# Mutating a minibinder against a Streptomyces heme-binding protein

The target was a heme-binding protein from Streptomyces, or possibly one domain of it. The site was a surface of helices and loops, where nonpolar side chains lay among charged residues and exposed backbone. A 90-residue minibinder met it with its second and third helices.

Target sequence: MTTVEQLGATVTETRTITLAGAQQGITAALRKAEELGARVAIVVLDAGGHVQALARMDGAPAVATSVAQNKASTALVVRTPTNEFAEAIKQDAVLVSSLASQPGMALFSGGLPLVSDGTPVGSIGVSGGMGDEDLNVAQAGAAAIV

Starting binder: SSIEFLMNLPGVDPEYMQNFLSQAAGLYLEFVERVEKKKEENGGEISEEDYQKEKDLLLALINALFRDKFGYPAEEELEAIIEALEERLQ

Structure prediction before any mutation:
């Protein structure tokens, strides 16, 4: 019998949002969108970046679902609201251009990480609104989850 | 016209495009402010290199905003957007 040198644990646990948590967030976000008169798509991703729940309001722009998913993916990866991340990099044209060309990246408001005990457990993305609507709707959804 | 081109893009909601243009105008005004600030810091002038650097940043930000709103990178739309903003902000 031959033993392999161990450098540490080979697996670990990852906390992630549940379906129930994602649905609760969707419900709160939809309520906020109705309050604002916004027509949006809302995507909640789990900690692994997979769609946990999704809603698209009747009348949302055709591309809203795919853009909302990009916002959620970006927020999960950078662990920062997409608008704050964009503000942090906006002085670097090369970085902005490079990231804007990446599939699955979105740089403007409407994406939020869902953080529990200092660790992202998922993300939420909202698209299709006007002005600050995407961010306001995303914030309402996030508040119902974390 | 540049506005007509943008409003005739496939599937465009005019109000949604106007919202995009309003946000893009904000980015354009920030660009103008950065250029004016560099002129103040340099005796009323800006070098071609510094101007182009600021312009490249503006174009990158507008393209990123367009992609975030419409789901695809701006190509010929970018020129139309800039022209529309320049006319609007004269």
């Amino acid at each position: 019998m031959t033993t392999v040198e161990q450098l540490g644990a080979t697996v670990t646990e990852t906390r992630t949002i549940t379906l129930a948590g994602a649905q609760q967030g969707i419900t709160a976000a939809l309520r906020k969108a109705e309050e604002l008169g916004a027509r949006v798509a809302i995507v909640v991703l789990d900690a692994g970046g997979h769609v946990q729940a999704l809603a698209r309001m009747d009348g949302a722009p055709a591309v809203a679902t795919s853009v909302a998913q990009n916002k959620a993916s970006t927020a999960l990866v950078v662990r920062t609201p997409t608008n704050e991340f964009a503000e942090a990099i906006k002085q670097d044209a090369v970085l902005v251009s490079s990231l804007a060309s990446q599939p699955g990246m979105a740089l403007f408001s409407g994406g939020l990480p869902l953080v529990s005990d200092g660790t992202p457990v998922g993300s939420i993305g909202v698209s299709g609104g006007m002005g600050d609507e995407d961010l306001n709707v995303a914030q309402a959804g996030a508040a119902a989850i974390v | 016209s540049s506005i007509e081109f943008l409003m005739n893009l496939p599937g465009v909601d005019p109000e949604y495009m106007q919202n995009f243009l309003s946000q893009a105008a904000g980015l354009y005004l920030e660009f103008v402010e950065r250029v004016e600030k560099k002129k103040e810091e340099n005796g009323g002038e800006i070098s071609e290199e510094d101007y182009q650097k600021e312009k490249d940043l503006l174009l990158a930000l507008i393209n990123a905003l367009f992609r975030d709103k419409f789901g695809y990178p701006a190509e010929e739309e970018l020129e139309a957007i800039i022209e529309a903003l320049e006319e609007r902000l004269q």

All structures and outcomes here were computed, and none was measured in an experiment. In each round, a script made one mutation in the reference, meaning the best binder so far, and the variant was compared with it.

## Round 1: Asp68 to Glu

With Asp68 changed to Glu, the design was expected to be a stronger binder, and it became the reference. Both side chains, on helix 3, lay against the target's Ala106 and Phe108 and hydrogen-bonded to the backbone of Leu107 and Phe108. Elsewhere, the binder's Tyr16 and Arg67 lost contacts, and its Glu30 and Arg34 came near like charges on the target. None of that explained the gain, though the longer Glu may have reached the loop more comfortably.

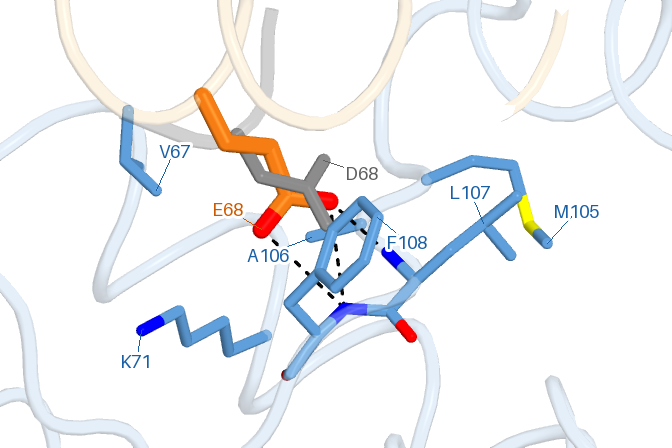
Asp68 to Glu beside the target's Lys71, Leu107 and Phe108, with the old side chain gray, the new one orange and target residues blue. The close-ups each come from a single predicted structure, whose polar contacts are dashed; only those that persist from model to model count as bonds in the text.

## Round 2: Leu57 to Asn

Changing Leu57 to Asn sent computed binding down sharply, and the mutation was dropped. From helix 3, the leucine had rested on the target's Lys90, Gln91 and Ala93, whereas the variant could not be placed reliably at all. A polar amide was probably costly to bury there without hydrogen-bonding partners.

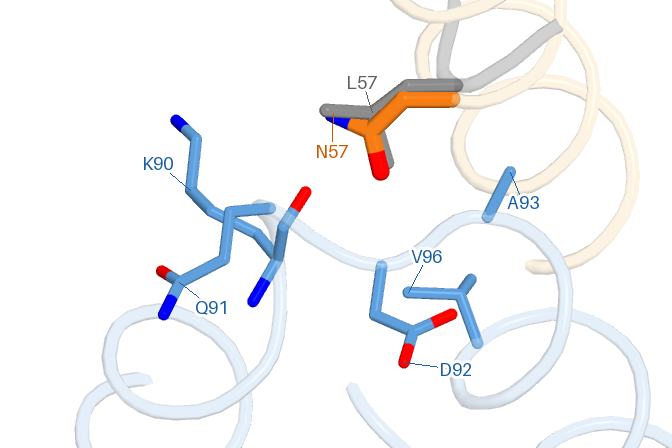
Leu57 to Asn, overlaid on the earlier pose, near the target's Lys90, Gln91 and Ala93.

## Round 3: Ala60 to Gly

Ala60 to Gly gave what was expected to be a much weaker binder, so Ala stayed. Its methyl group had met the target's Ala93 and Val96, while glycine only grazed Val96. New contacts from the binder's Leu57 and Arg67 did not compensate. Besides removing a nonpolar contact, the flexible glycine may have loosened helix 3.

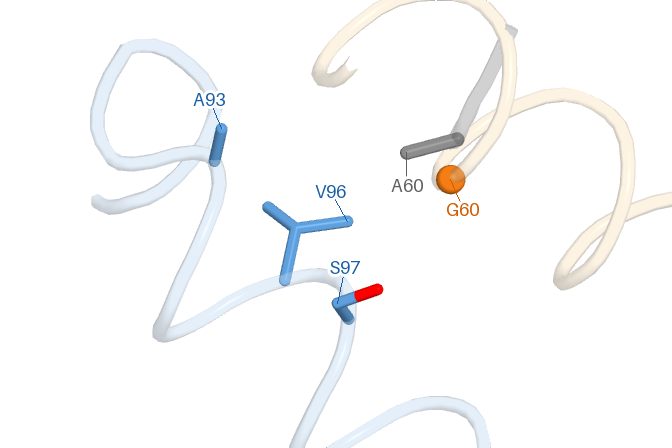
Ala60 to Gly with the target's Ala93, Val96 and Ser97.

## Round 4: Asn19 to Ser

Computed binding went up when Asn19 became Ser, and this variant took over as the reference. Either residue, on helix 2, touched the target's Met130 and hydrogen-bonded to the Gly131 backbone. The unchanged contacts left the gain unexplained, although a compact hydroxyl may have fitted against the loop more easily than an amide.

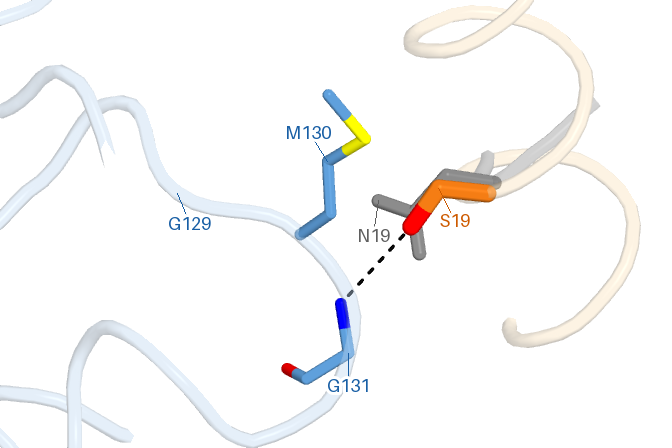
Asn19 to Ser next to the target's Gly129, Met130 and Gly131.

## Round 5: Tyr16 to Leu

Replacing Tyr16 with Leu lowered computed binding greatly, and the reference stood. The tyrosine had extended from helix 2 onto the target's Pro61, which leucine scarcely reached. Aromatic rings often stack well on proline, and a shorter, branched side chain was presumably a poor substitute.

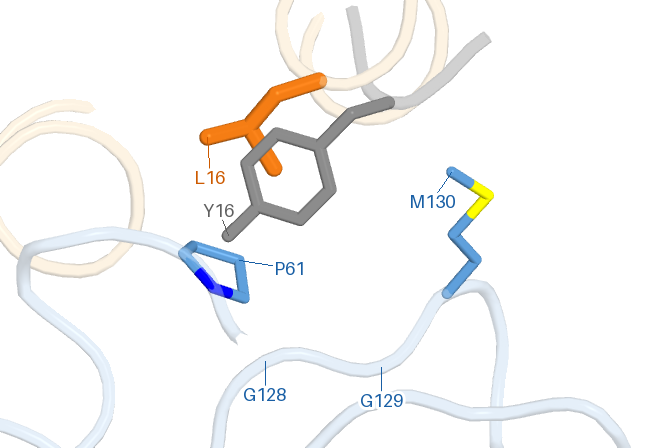
Tyr16 to Leu near the target's Pro61, Gly128 and Met130.

## Round 6: Glu15 to Phe

The Glu15 to Phe variant was expected to be a far weaker binder and was discarded. Glutamate, on helix 2, had leaned on the target's Met130. The ring made only glancing contact with it, and the binder's Ser19 lost its hydrogen bond to the target's Gly131. A bulky hydrophobic group in place of an acid may have shifted the helix against this loop.

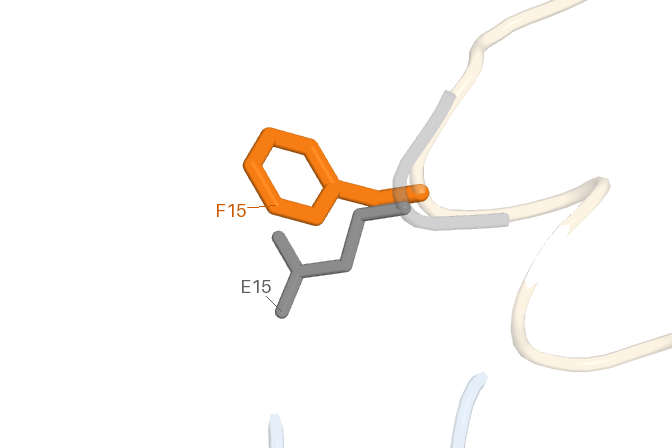
Glu15 to Phe, with the old binder overlaid on the new pose and no target residue close enough to be drawn.

## Round 7: Tyr16 to Ile

Tyr16 to Ile brought a steep fall in computed binding and was not kept. Where tyrosine had covered the target's Pro61, isoleucine left the complex without a dependable pose. As with leucine, hydrophobicity alone seemed insufficient, and branching close to the backbone may also have strained the helix.

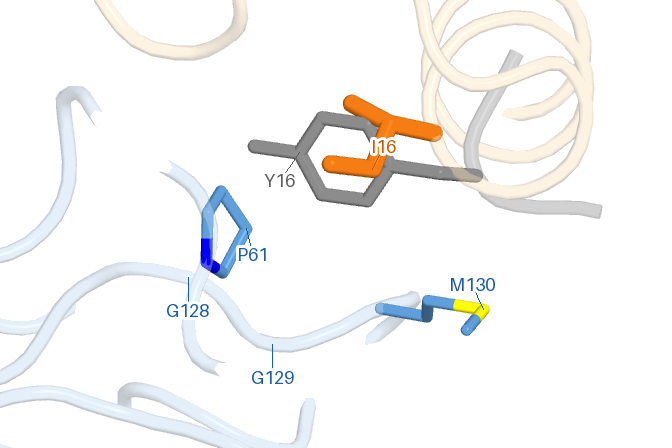
Tyr16 to Ile, overlaid on the earlier pose, near the target's Pro61 and Met130.

## Round 8: Glu68 to Asp

Turning Glu68 back to Asp reduced computed binding, so Glu remained. Aspartate preserved the hydrogen bonds to the backbone of the target's Leu107 and Phe108, but no longer nestled against Leu107. The binder's Ala60 also left the target's Ala93, although Tyr16 and Arg67 regained contacts. The extra methylene had now been favored with either Asn or Ser at position 19, plausibly for its reach.

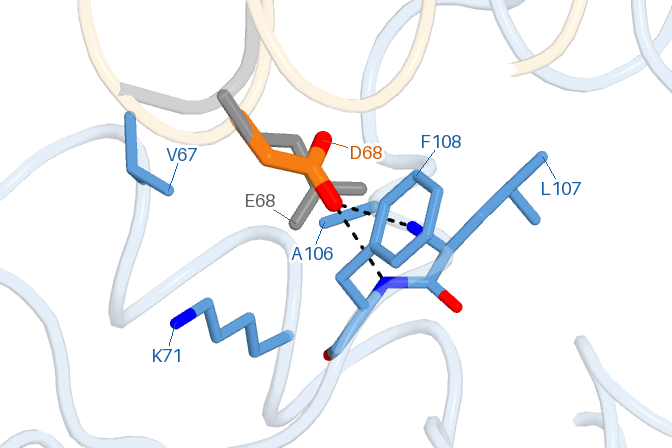
Glu68 to Asp beside the target's Lys71, Leu107 and Phe108.

## Round 9: Phe70 to Gly

With Phe70 mutated to Gly, the design was expected to be a much weaker binder, and it was set aside. The phenylalanine had only brushed the target's Val63, yet without it no trustworthy pose emerged. So small a contact hardly accounted for that. More likely, the ring supported the binder's own fold, or glycine destabilized helix 3.

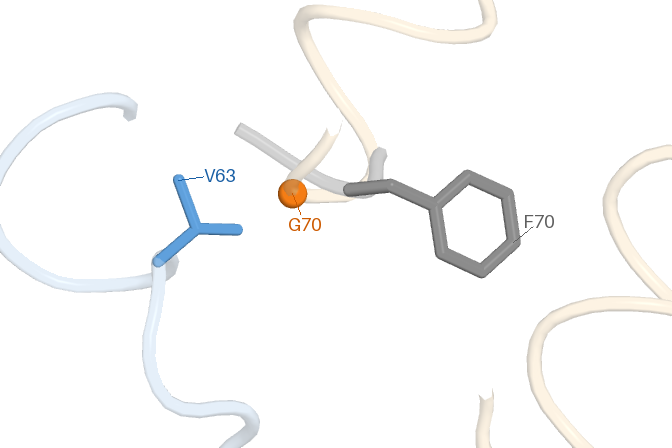
Phe70 to Gly, overlaid on the earlier pose, with the target's Val63.

## Round 10: Leu57 to Ala

Leu57 to Ala raised computed binding and was carried forward in the new reference. Leucine had touched the target's Lys90, Gln91 and Ala93, while alanine sat on Ala93 and Val96. New contacts formed between the binder's Leu27, Lys53 and Ala64 and the target's Phe108, Val94 and Ala100, respectively. The binder's Glu30 gave up its salt bridge to the target's Lys90, and Ala60 lost its packing.

The smaller side chain apparently let the helices settle differently. Taken with the Asn variant, this suggested that position 57 needed nonpolar character more than bulk.

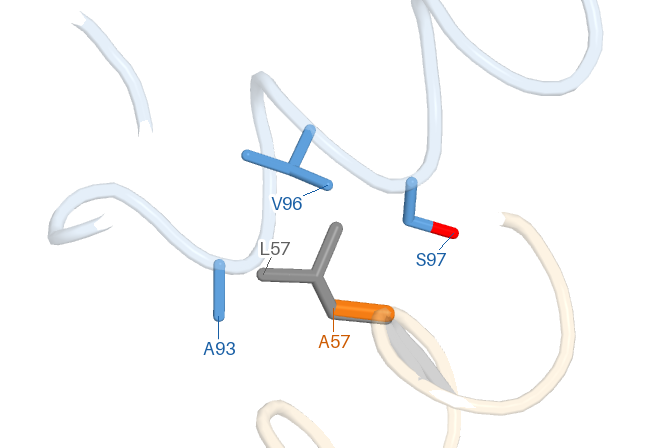
Leu57 to Ala, with the old binder overlaid on the new pose, near the target's Ala93, Val96 and Ser97.

## Round 11: Leu27 to Ile

Swapping Leu27 for Ile left computed binding about level, and Leu was retained. Both isomers reached from helix 2 to the target's Phe108, so this hydrophobic contact seemed tolerant of where the side chain branched.

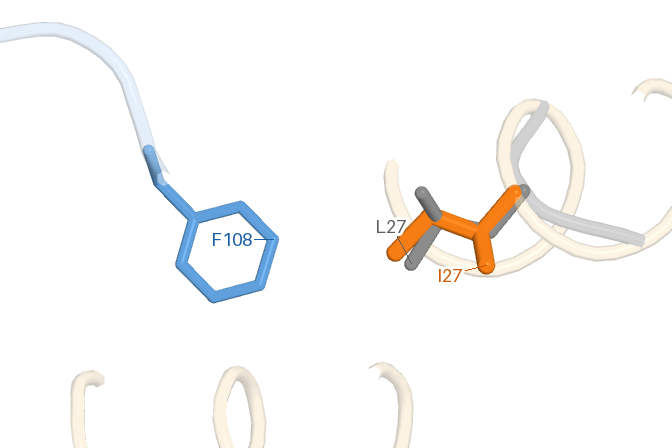
Leu27 to Ile against the target's Phe108.

## Round 12: Arg34 to Tyr

Arg34 to Tyr was expected to make a weaker binder and was not adopted. Arginine, on helix 2, had skimmed the target's Lys90 and Gln91, and tyrosine skimmed only Gln91. Such faint contacts said little about the decline. The arginine may have mattered for charge interactions within the binder.

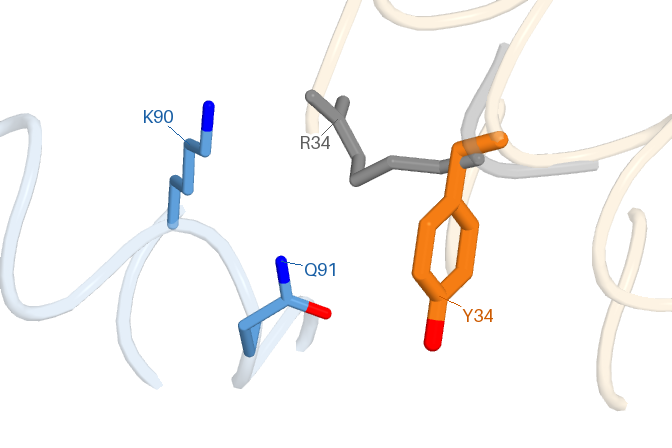
Arg34 to Tyr near the target's Lys90 and Gln91.

## Round 13: Lys69 to Leu

Computed binding dropped heavily when Lys69 became Leu, leaving the reference unchanged. From helix 3, lysine had hydrogen-bonded to the backbone of the target's Gly129. Leucine, with no side-chain donor, merely grazed the target's Val63. The binder's Ser19 and Arg67 also lost their backbone hydrogen bonds, and its Leu27 came off the target's Phe108. A new bond from Tyr16 to the target's Gly128 did not offset this, suggesting that the lysine helped hold the wider interface in register.

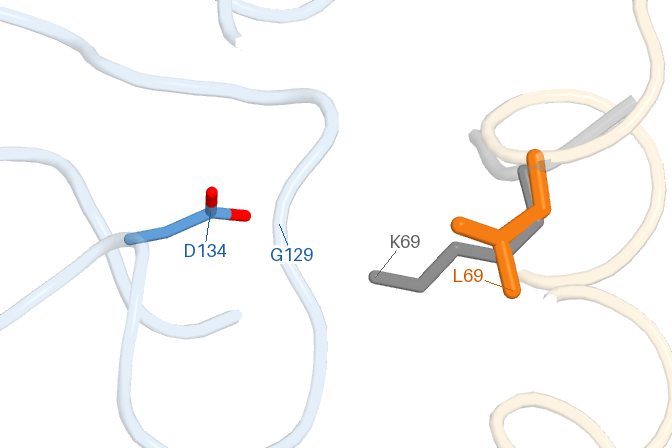
Lys69 to Leu with the target's Gly129 and Asp134.

## Round 14: Glu15 to Asp

Glu15 to Asp made no real difference to computed binding, so Glu stayed. The shorter acid hardly reached the target's Met130, while the binder's Leu61 picked up a contact with the target's Phe108. Since both Asp and Phe had weakened the Met130 contact, the penalty for Phe probably came from its bulk or lack of charge.

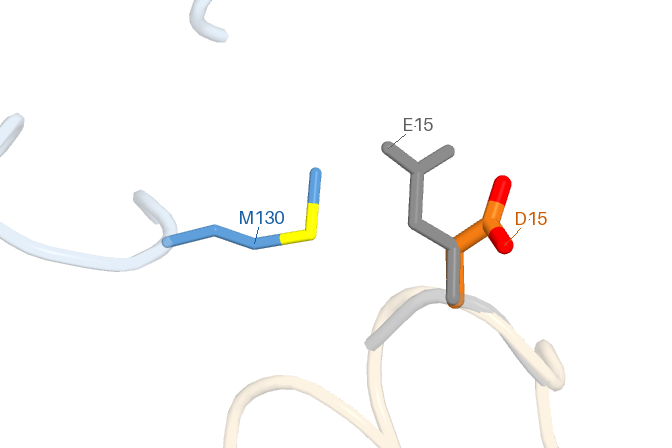
Glu15 to Asp next to the target's Met130.

## Round 15: Tyr16 to Ser

With Tyr16 cut down to Ser, the design was expected to be a weaker binder and was passed over. In this reference the tyrosine lay on the target's Met130, where serine made no lasting contact. The binder's Ser19 lost its bond to the target's Gly131, and its Ala64 left the target's Ala100. The penalty was milder than for Leu or Ile, though against a different reference. All three results pointed to a need for the ring's reach and broad face.

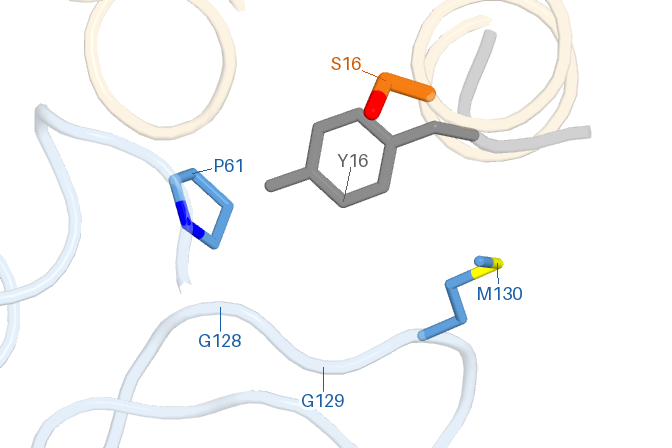
Tyr16 to Ser near the target's Pro61, Gly129 and Met130.

## Round 16: Lys53 to Met

Computed binding held roughly steady for Lys53 to Met, and the mutation was not carried forward. Lysine, on helix 3, had rested against the target's Val94, whereas methionine lightly touched Ala93, Val94 and Ser97. Both offer a long, flexible chain, and the charge seemed to matter little here.

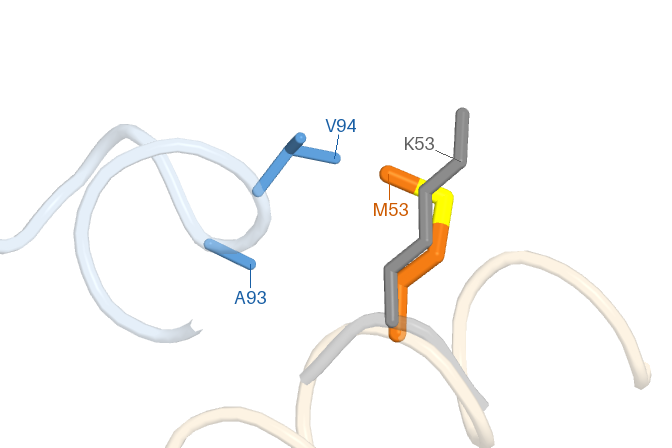
Lys53 to Met beside the target's Ala93 and Val94.

## Round 17: Leu61 to Phe

Mutating Leu61 to Phe drove computed binding far down, and Leu was kept. Leucine, on helix 3, had contacted the target's Val96, and the ring added Leu107 and Phe108. The binder's Glu30 recovered its salt bridge to the target's Lys90, but Ala64 lost its hold on the target's Ala100. Despite the added contacts, the larger ring may have wedged the helix away from its closest fit.

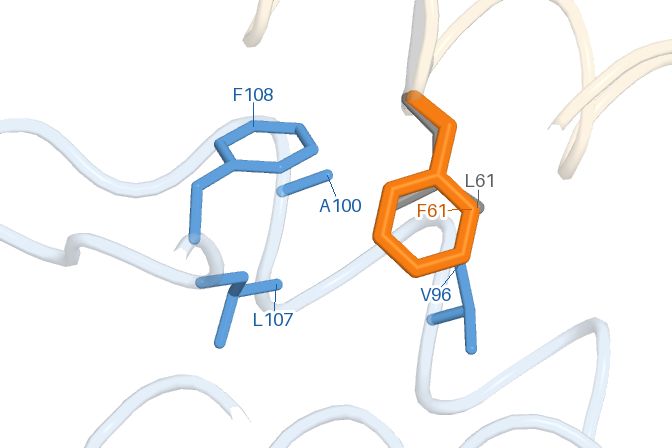
Leu61 to Phe among the target's Val96, Ala100, Leu107 and Phe108.

## The final design and what the target favored

The best design came from round 10 and combined Asp68 to Glu, Asn19 to Ser and Leu57 to Ala. It was expected to be a much stronger binder than the starting design, and its interface was predicted with confidence.

Final binder: SSIEFLMNLPGVDPEYMQSFLSQAAGLYLEFVERVEKKKEENGGEISEEDYQKEKDALLALINALFREKFGYPAEEELEAIIEALEERLQ

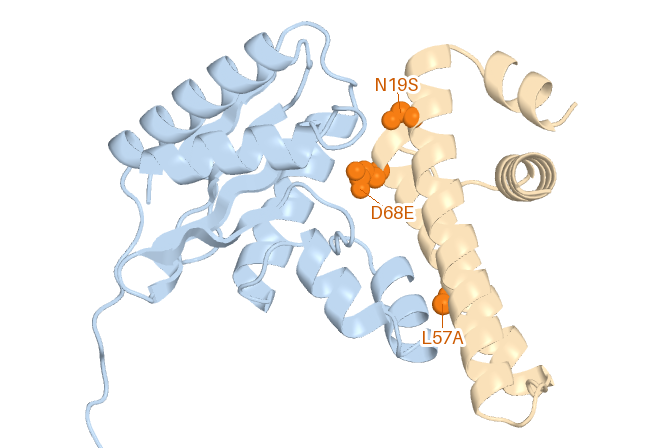
The whole final complex, with the target pale blue, the binder pale orange and the side chains that differ from the start as orange spheres.

The predictions favored a close-fitting nonpolar face against the target's Ala93, Val96, Ala100 and Phe108. The binder supplied it with Ala57 and Ala64, and with Leu27, Leu61 and Leu65. Only Leu27, Ala57 and Leu61 among these were tested: Ile served as well at 27, small and nonpolar was best at 57, and 61 preferred Leu to Phe.

Around that face, the predictions favored polar side chains able to reach the target's backbone: the binder's Ser19 to Gly131 and Lys69 to Gly129, with the untested Arg67 bonding to Ala100. Position 68 preferred the longer acid, which in the final model lay on the target's Val67 and Phe108 and formed a salt bridge with Lys71, despite the nearby Asp134. Beside the target's Met130, the binder did best with Tyr at 16 and either acid at 15.

The changes to avoid in the binder, by these predictions, were glycine at 60 or 70, an amide at 57, aromatic rings at 15, 34 or 61, and the loss of Tyr16 or Lys69.